# Side-chain replacements in a minibinder against a nuclear transport factor 2 family protein

The target was a nuclear transport factor 2 family protein from Gammaproteobacteria.

Target sequence: MYRIFLTLLLQFVVSINSQASTEVEVFEPIDKLFAAISNVKHQDMRATVTESFVLLEDGEVWTIEDLISVVSPSEYARTNFFSIINIETMNDIALVNYWNKANFDNKKSSEDVIWLESAVIKKVNGMWLILQMHSTRLEPNAVSENVVFTQQKI

Starting binder sequence: MSRRELRELMLEIYDIIRPPIDEIEEPLEEIEEENGGEETEETKEIEEELDEIEKELMKVYSEYEYII

Structure prediction before any mutation:
């Protein structure tokens, strides 16, 4: 009787740990994309997305090359911070909703810009890659005070 | 005109207007240095006008440069 209970308890613990690991893996390509943007590493940006990647930006439809075309050296250092709203994973597809804050700093001035974003992540050959993103820029007062931002891992 | 073309135009305008502002700021710093590090009434007024212009220019820059 207790051996069956211990087996079920172990399976439950393994399931919880597996779910947490999956959420980290699903968000990793998003982390990597924004790190590549901050470091102006175009090939690293390409490596985070599927071949059919689409970004919905400013009422336009962008490819990864369109996004790359506006990522260039700047006097402002960009640092991103995220707050995950939810992640829903179904087989090899994940839906990710999150707040995205970027700080832009040039030692003279500093500015925060915030977007509300969604992403579809697809597992391709064992790797989670970004299939689609949609980004909506927000006014500073549109952010709920409950949102807690965590600095991205570079 | 696409949003990307508008972005390029607005950032080009920023690049045209920004250098003249910097050229005005350098002499103001020299005047204040010669005045013992203190503002004069004239440098204070000019700096206030420049601050307002820089604020509006930064709004343009932020709207078009910062993406995703």
């Amino acid at each position: 009787m207790y051996r069956i209970f211990l087996t079920l308890l172990l399976q439950f613990v393994v399931s919880i740990n597996s779910q947490a690991s999956t959420e980290v893996e699903v968000f990793e390509p998003i982390d990597k994309l924004f790190a590549a943007i901050s470091n102006v590493k175009h090939q690293d940006m390409r490596a985070t997305v599927t071949e059919s990647f689409v970004l919905l930006e400013d009422g336009e439809v962008w490819t990864i090359e369109d996004l790359i075309s506006v990522v260039s050296p700047s006097e402002y250092a960009r640092t991103n911070f995220f707050s995950i709203i939810n992640i829903e994973t179904m087989n090899d597809i994940a839906l990710v909703n999150y707040w995205n804050k970027a700080n832009f700093d040039n030692k003279k001035s500093s500015e925060d810009v915030i977007w509300l974003e969604s992403a579809v992540i697809k597992k391709v050959n064992g790797m989670w890659l970004i299939l689609q993103m949609h980004s909506t820029r927000l006014e500073p007062n549109a952010v709920s005070e409950n949102v807690v931002f965590t600095q991205q891992k570079i | 005109m696409s949003r990307r073309e508008l972005r390029e135009l607005m950032l080009e305008i920023y690049d045209i207007i920004r250098p003249p502002i910097d050229e005005i700021e350098e002499p103001l710093e020299e005047i204040e240095e010669e005045n013992g590090g203190e503002e004069t009434e004239e440098t204070k007024e000019i700096e206030e006008e420049l601050d307002e212009i820089e604020k509006e220019l930064m709004k343009v820059y932020s709207e078009y440069e910062y993406i995703i």

All structures and binding effects described here were model predictions, and experiments might show otherwise.

## The binder's helices and adjoining tail

The starting design served as the template, the best design so far, on which replacements were made. Step 1 changed arginine 4 to histidine and arginine 7 to valine in the first helix, and serine 62 to tryptophan in the second. Their original contacts were unknown, because the template could not be placed reliably on the target. The variant scored below the template and was also left without a trustworthy position.

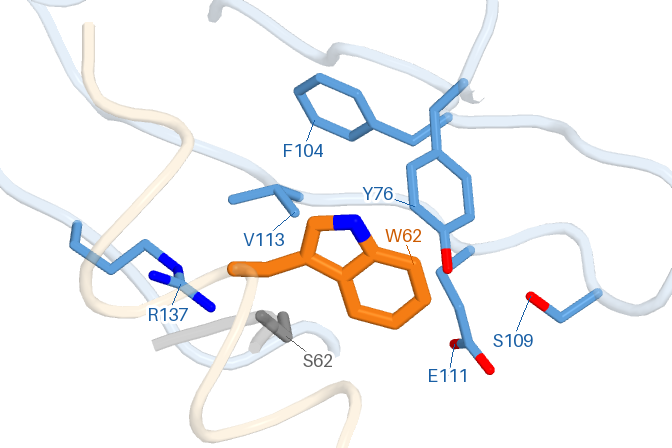
Serine 62 to tryptophan, with the target's Phe104, Glu111 and Val113; in the close-ups, old side chains are gray, new ones orange and target residues blue. Only one of the repeated predictions is pictured each time, with dashes for its possible hydrogen bonds; some don't hold up in repeat predictions, and the text doesn't count them.

Step 2 converted arginine 3 to tyrosine, arginine 4 to asparagine and, in the second helix, glutamate 54 to aspartate, all at sites without known partners. The result was predicted to bind worse. It removed positive charge from the first helix, as step 1 had, but no dependable contacts linked this to the decline.

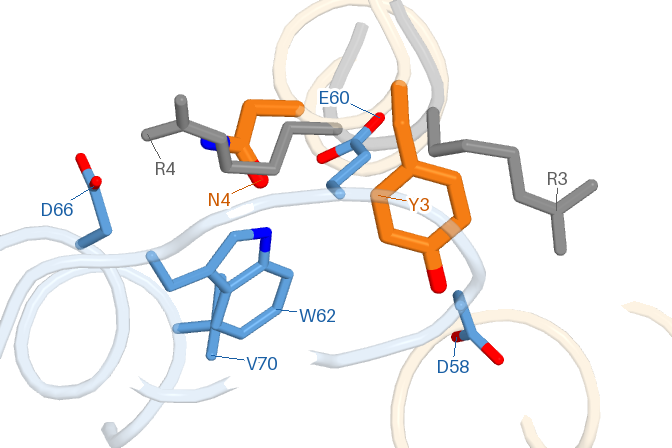
Arginine 3 to tyrosine and arginine 4 to asparagine, with the target's Asp58, Glu60 and Trp62.

In step 3, acidic residues with no assigned contacts were exchanged: glutamate 25 to threonine in the first helix, and glutamate 63 to asparagine and glutamate 65 to tryptophan in the second. This design was inferior by the score. Shedding negative charge in this way did not settle its placement.

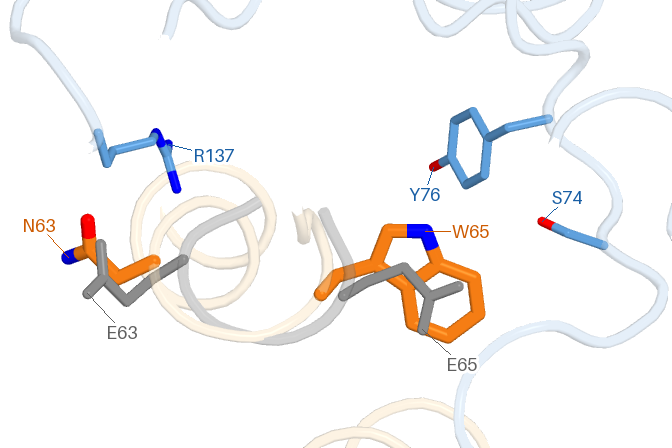
Glutamate 65 to tryptophan and glutamate 63 to asparagine, with the target's Ser74, Tyr76 and Arg137.

Step 4 stayed within the second helix, whose partners were still undefined, taking glutamate 54 to phenylalanine, serine 62 to aspartate and glutamate 63 to glutamine. Predicted binding worsened, and the complex remained uncertain. Aspartate is poorly suited to the middle of a helix, though its share in the loss could not be separated.

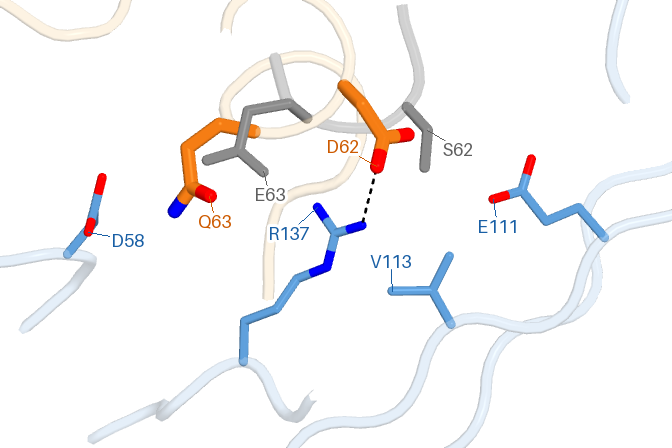
Serine 62 to aspartate and glutamate 63 to glutamine, with the target's Glu111, Val113 and Arg137.

Step 5 combined arginine 3 to tyrosine with tyrosine 61 to glutamine in the second helix and tyrosine 66 to methionine in the C-terminal tail. None had an established contact. The design scored below the template, again without a credible binding mode. Losing the aromatic rings at 61 and 66 may have removed useful packing surface.

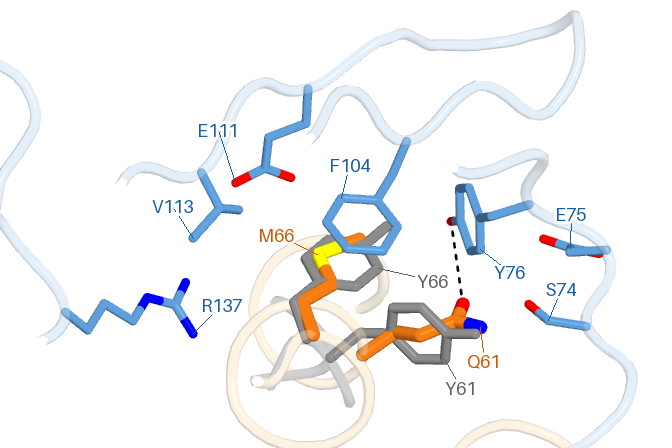
Tyrosine 66 to methionine and tyrosine 61 to glutamine, with the target's Ser74, Tyr76 and Phe104.

Step 6 made a single replacement, arginine 4 to tyrosine, at a first-helix site with no known partner. It was inferior by the score. The loss could be assigned to this exchange of a cation for an aromatic ring, but no reliable contacts explained it.

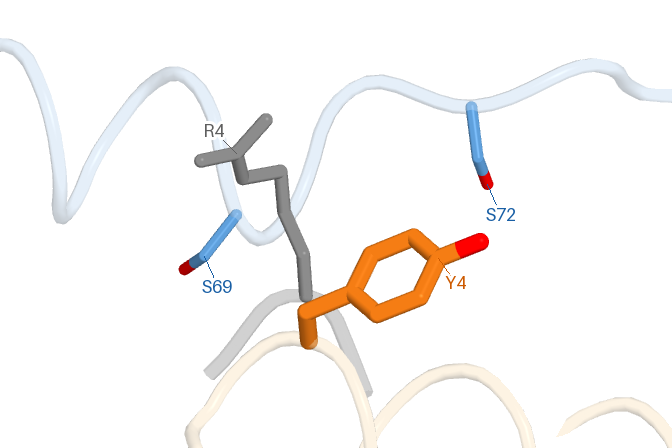
Arginine 4 to tyrosine, with the old binder laid onto the new pose and the target's Ser69 and Ser72 drawn.

## The ends of the binder chain

Step 7 changed serine 62 to histidine and, in the tail, tyrosine 66 to methionine and isoleucine 67 to aspartate. What these residues touched was unresolved. The variant was predicted to bind worse and found no definite site. A less hydrophobic tail was one possible cause.

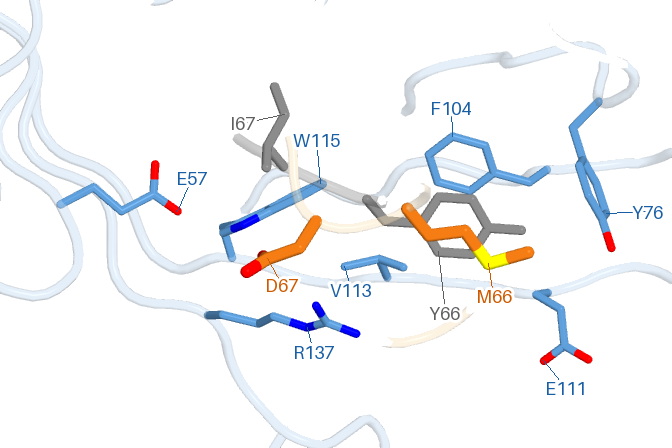
Tyrosine 66 to methionine and isoleucine 67 to aspartate, with the target's Glu57, Phe104 and Trp115.

Step 8 shortened the last residue, whose surroundings were unknown, from isoleucine 68 to valine. The design scored level with the template and was not carried forward. It did, however, yield a defined placement: Val68 rested against the target's Phe34 and Leu55, while its backbone formed hydrogen bonds to Glu57, Arg78 and Asn100. This suggested a site that accepts a branched aliphatic side chain at the chain's end.

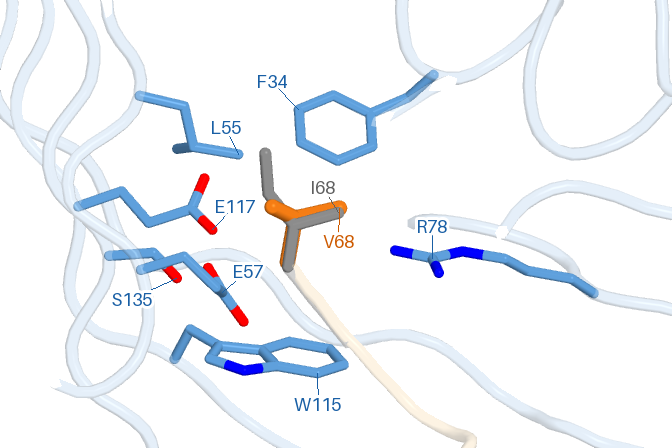
Isoleucine 68 to valine, with the target's Phe34, Leu55, Glu57 and Arg78.

Step 9 took arginine 7 to isoleucine at a first-helix position lacking assigned contacts. Predicted binding was essentially unchanged. With neither design firmly placed, this said little about the arginine's value in a formed interface.

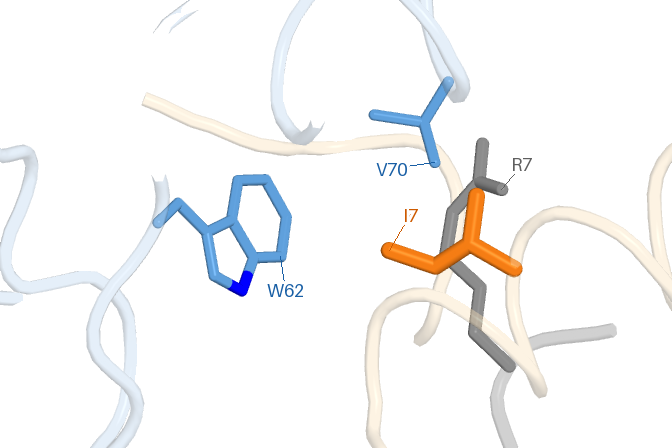
Arginine 7 to isoleucine, with the target's Trp62 and Val70.

In step 10, serine 2 to threonine altered a residue just ahead of the first helix, also without a known partner. The score hardly moved and the placement stayed uncertain, as might be expected from adding only a methyl group near a free end.

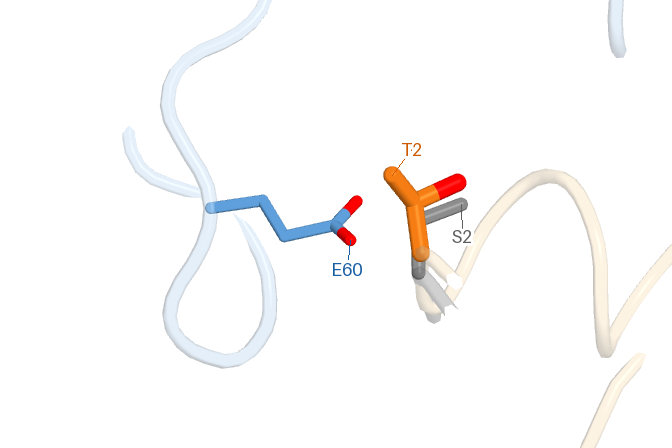
Serine 2 to threonine, with the target's Glu60.

Step 11 joined arginine 3 to asparagine and arginine 4 to leucine with isoleucine 68 to tryptophan, none having defined contacts in the template. The result scored below it and gave no dependable complex. Tryptophan may have been too bulky for the site that valine had occupied, although the lost arginines could equally have been responsible.

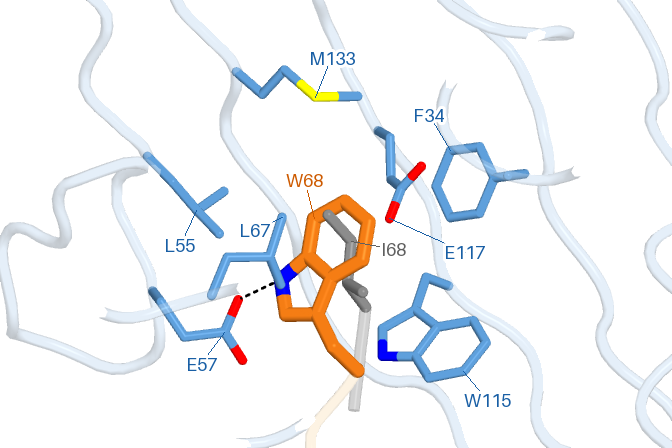
Isoleucine 68 to tryptophan, with the target's Phe34, Leu55, Trp115 and Met133.

Step 12 reversed a charge late in the second helix, glutamate 63 to lysine, where no partner had been identified. The variant was neither superior nor inferior by the score, and the lysine acquired no reliable contact.

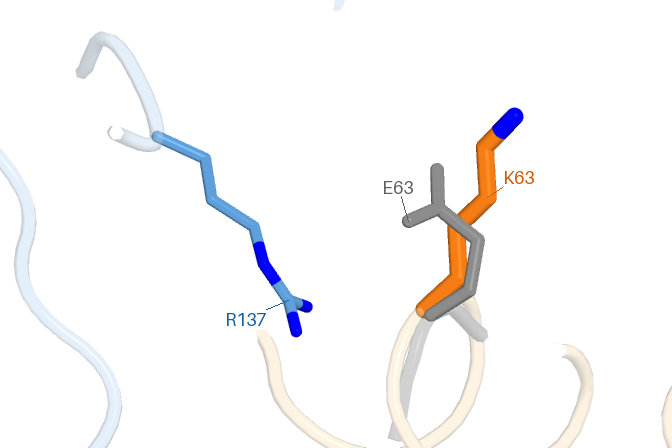
Glutamate 63 to lysine, with the target's Arg137.

Step 13 changed isoleucine 67 to proline, at a tail position with no established contacts. This design was predicted to bind far better and became the template. The binder now had a defined position, with Pro67 nestled against the target's Leu55, Glu57, Trp62 and Leu67 and its backbone hydrogen-bonded to Trp115 and Ser135. Isoleucine is also hydrophobic, so the gain probably came from shape and rigidity. The proline ring restricts the backbone and may have held the tail in a conformation that fitted this site.

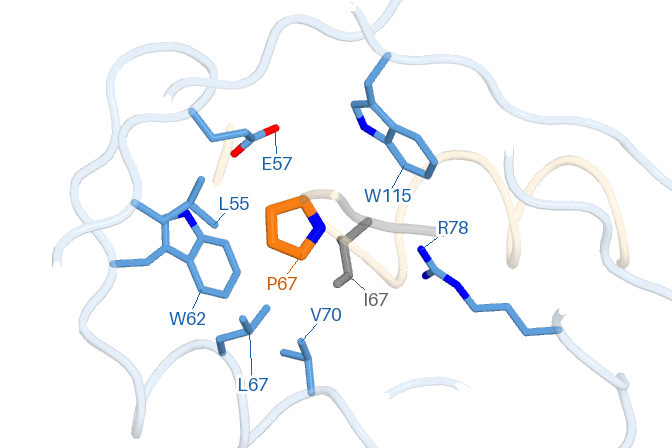
Isoleucine 67 to proline, with the target's Leu55, Glu57, Trp62, Leu67 and Trp115.

## The polar rim and the contacts beside it

Step 14 replaced a second-helix residue that only grazed the target's Glu111, changing lysine 59 to tyrosine. The variant scored about even with the Pro67 template and was set aside. Tyrosine made the same marginal contact, which suggested that neither charge nor ring contributed much here.

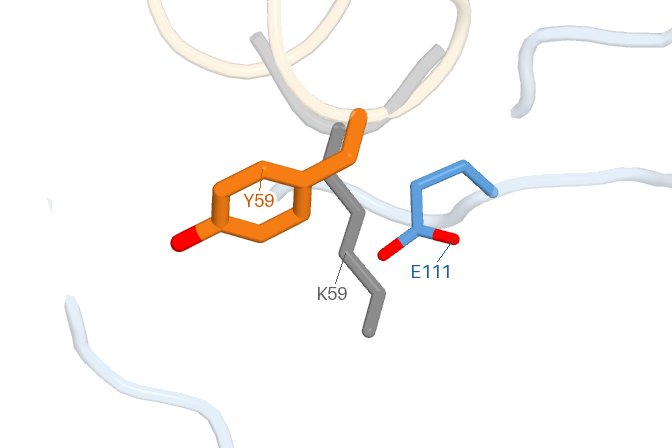
Lysine 59 to tyrosine, with the target's Glu111.

Step 15 changed aspartate 51 to tyrosine, earlier in that helix, where the aspartate lightly brushed the target's Lys108. Predicted binding stayed much the same. The tyrosine skimmed Lys108 and Ser109 of this target loop, probably burying too little surface to matter.

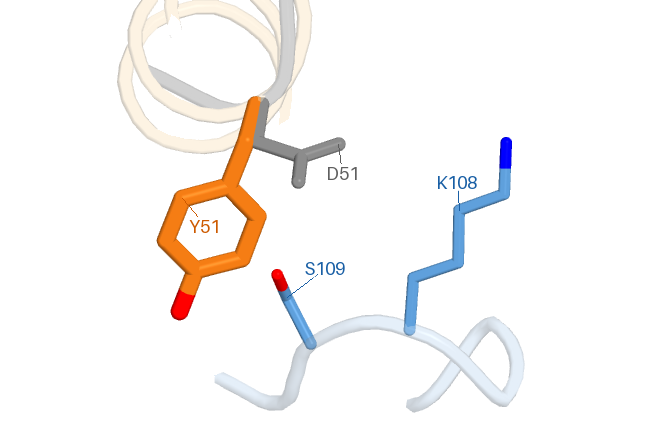
Aspartate 51 to tyrosine, with the target's Lys108 and Ser109.

Step 16 combined arginine 7 to glutamine, glutamate 54 to alanine and proline 67 to arginine. Arg7 had formed a salt bridge with the target's Glu57 and lain against Trp62, while Glu54 had hydrogen-bonded to the target's Tyr76 and Asn106. Pro67 had occupied the site described in step 13. The variant was far inferior by the score and could no longer be placed reliably. Given step 13, exchanging the compact proline for a long, charged residue was the likeliest cause, though the other replacements also removed interacting groups.

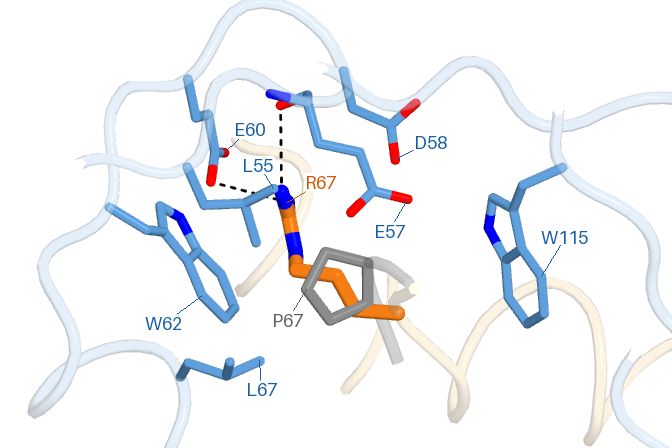
Proline 67 to arginine, with the target's Leu55, Glu57, Trp62 and Leu67.

Step 17 shortened glutamate 63 to aspartate. The glutamate had engaged the target's Arg137 through a salt bridge and a backbone hydrogen bond. The design scored close to the template, which was retained. Aspartate preserved both interactions and also leaned on Arg137, so either acid appeared adequate. Elsewhere, the binder's Asp51 gained a salt bridge to the target's Lys108, without evident benefit.

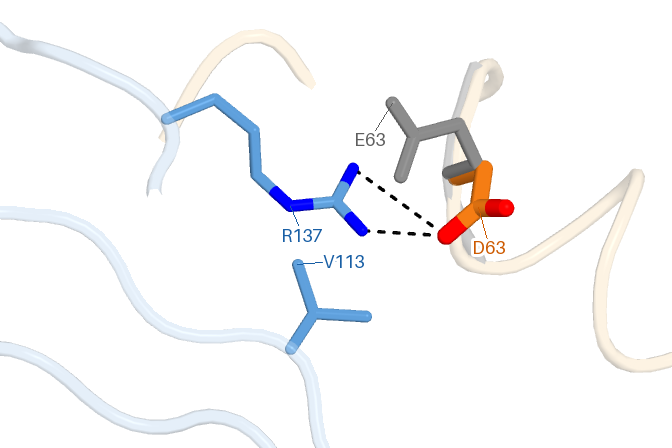
Glutamate 63 to aspartate, with the target's Val113 and Arg137.

Step 18 changed arginine 4 to methionine, serine 62 to alanine and glutamate 65 to lysine. Arg4 had been paired with the target's Glu60, Ser62 had sat against Phe104 and Glu111, and Glu65 had made only glancing contact with Val70 and Ser72. The design scored far above the template and replaced it. Met4 gave up the salt bridge and lay across the target's Glu60 and Trp62, Ala62 kept the serine's neighbors, and Lys65 donated a hydrogen bond to the backbone of the target's Val70.

Other contacts shifted as well. The binder's Asp51 and Glu54 formed salt bridges with Lys108, and its Lys55 settled against Ser109. Glu54 lost its hydrogen bonds to the target's Tyr76 and Asn106, and the binder's Tyr61 no longer packed against Ser74. Methionine's flexible nonpolar chain plausibly suited the tryptophan surface, alanine favors helices, and lysine can donate a hydrogen bond where glutamate cannot. No replacement was tested alone, so the gain belonged to the set.

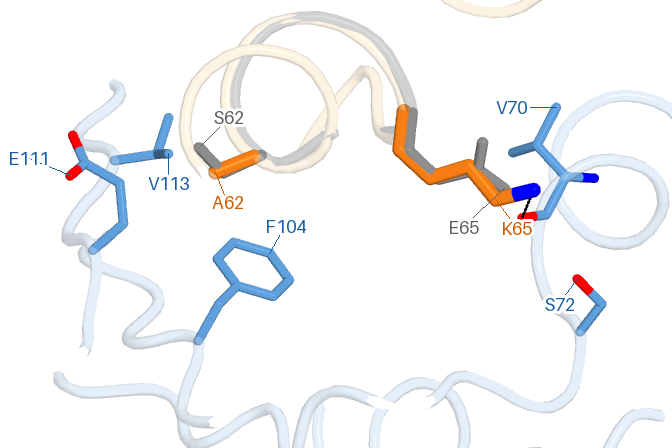
Serine 62 to alanine and glutamate 65 to lysine, with the target's Val70, Ser72, Phe104 and Glu111.

## The interface as a whole

The best design came from step 18 and differed from the start by Met4, Ala62, Lys65 and Pro67. It was predicted to bind far better than the starting design, with a confidently modelled interface.

Final binder sequence: MSRMELRELMLEIYDIIRPPIDEIEEPLEEIEEENGGEETEETKEIEEELDEIEKELMKVYAEYKYPI

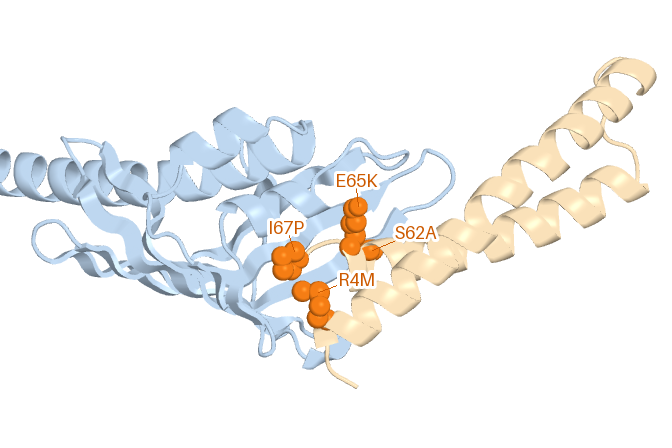
The final complex, with the target in pale blue, the binder in pale orange and side chains that differ from the start as orange spheres.

Above all, the predictions favored a conformationally restrained, hydrophobic tail. Proline at binder position 67, against the target's Leu55, Trp62 and Leu67, was the only replacement to bring a large gain on its own. Beside it, the aromatic Tyr66 covered the target's Ile37, Val71 and Phe104. The branched Ile68 met the target's Phe34, Ile37, Leu55, Leu67 and Met133, with a backbone hydrogen bond to Arg78.

In the second helix, the favored design had the nonpolar Met58 against the target's Tyr76 and the region from Asp105 to Glu111. The aromatic Tyr61 and small Ala62 lay against the target's Phe104, and Lys65 reached the Val70 backbone. An acid at 63 paired with the target's Arg137, while positions 51 and 59 tolerated tyrosine without gain. In the first helix, Met4 covered the target's Trp62, and Arg3, Arg7 and Arg18 paired with its Asp58, Glu57 and Glu75, respectively. The binder's Tyr14, never varied, hydrogen-bonded to Glu75 and Tyr76.

The predictions argued against tyrosine at position 4, at least in the starting design. Less firmly, because these replacements came only in combinations, they discouraged charged residues at 67, tryptophan at 68, bulky or acidic residues at 62, and removal of the rings at 61 and 66.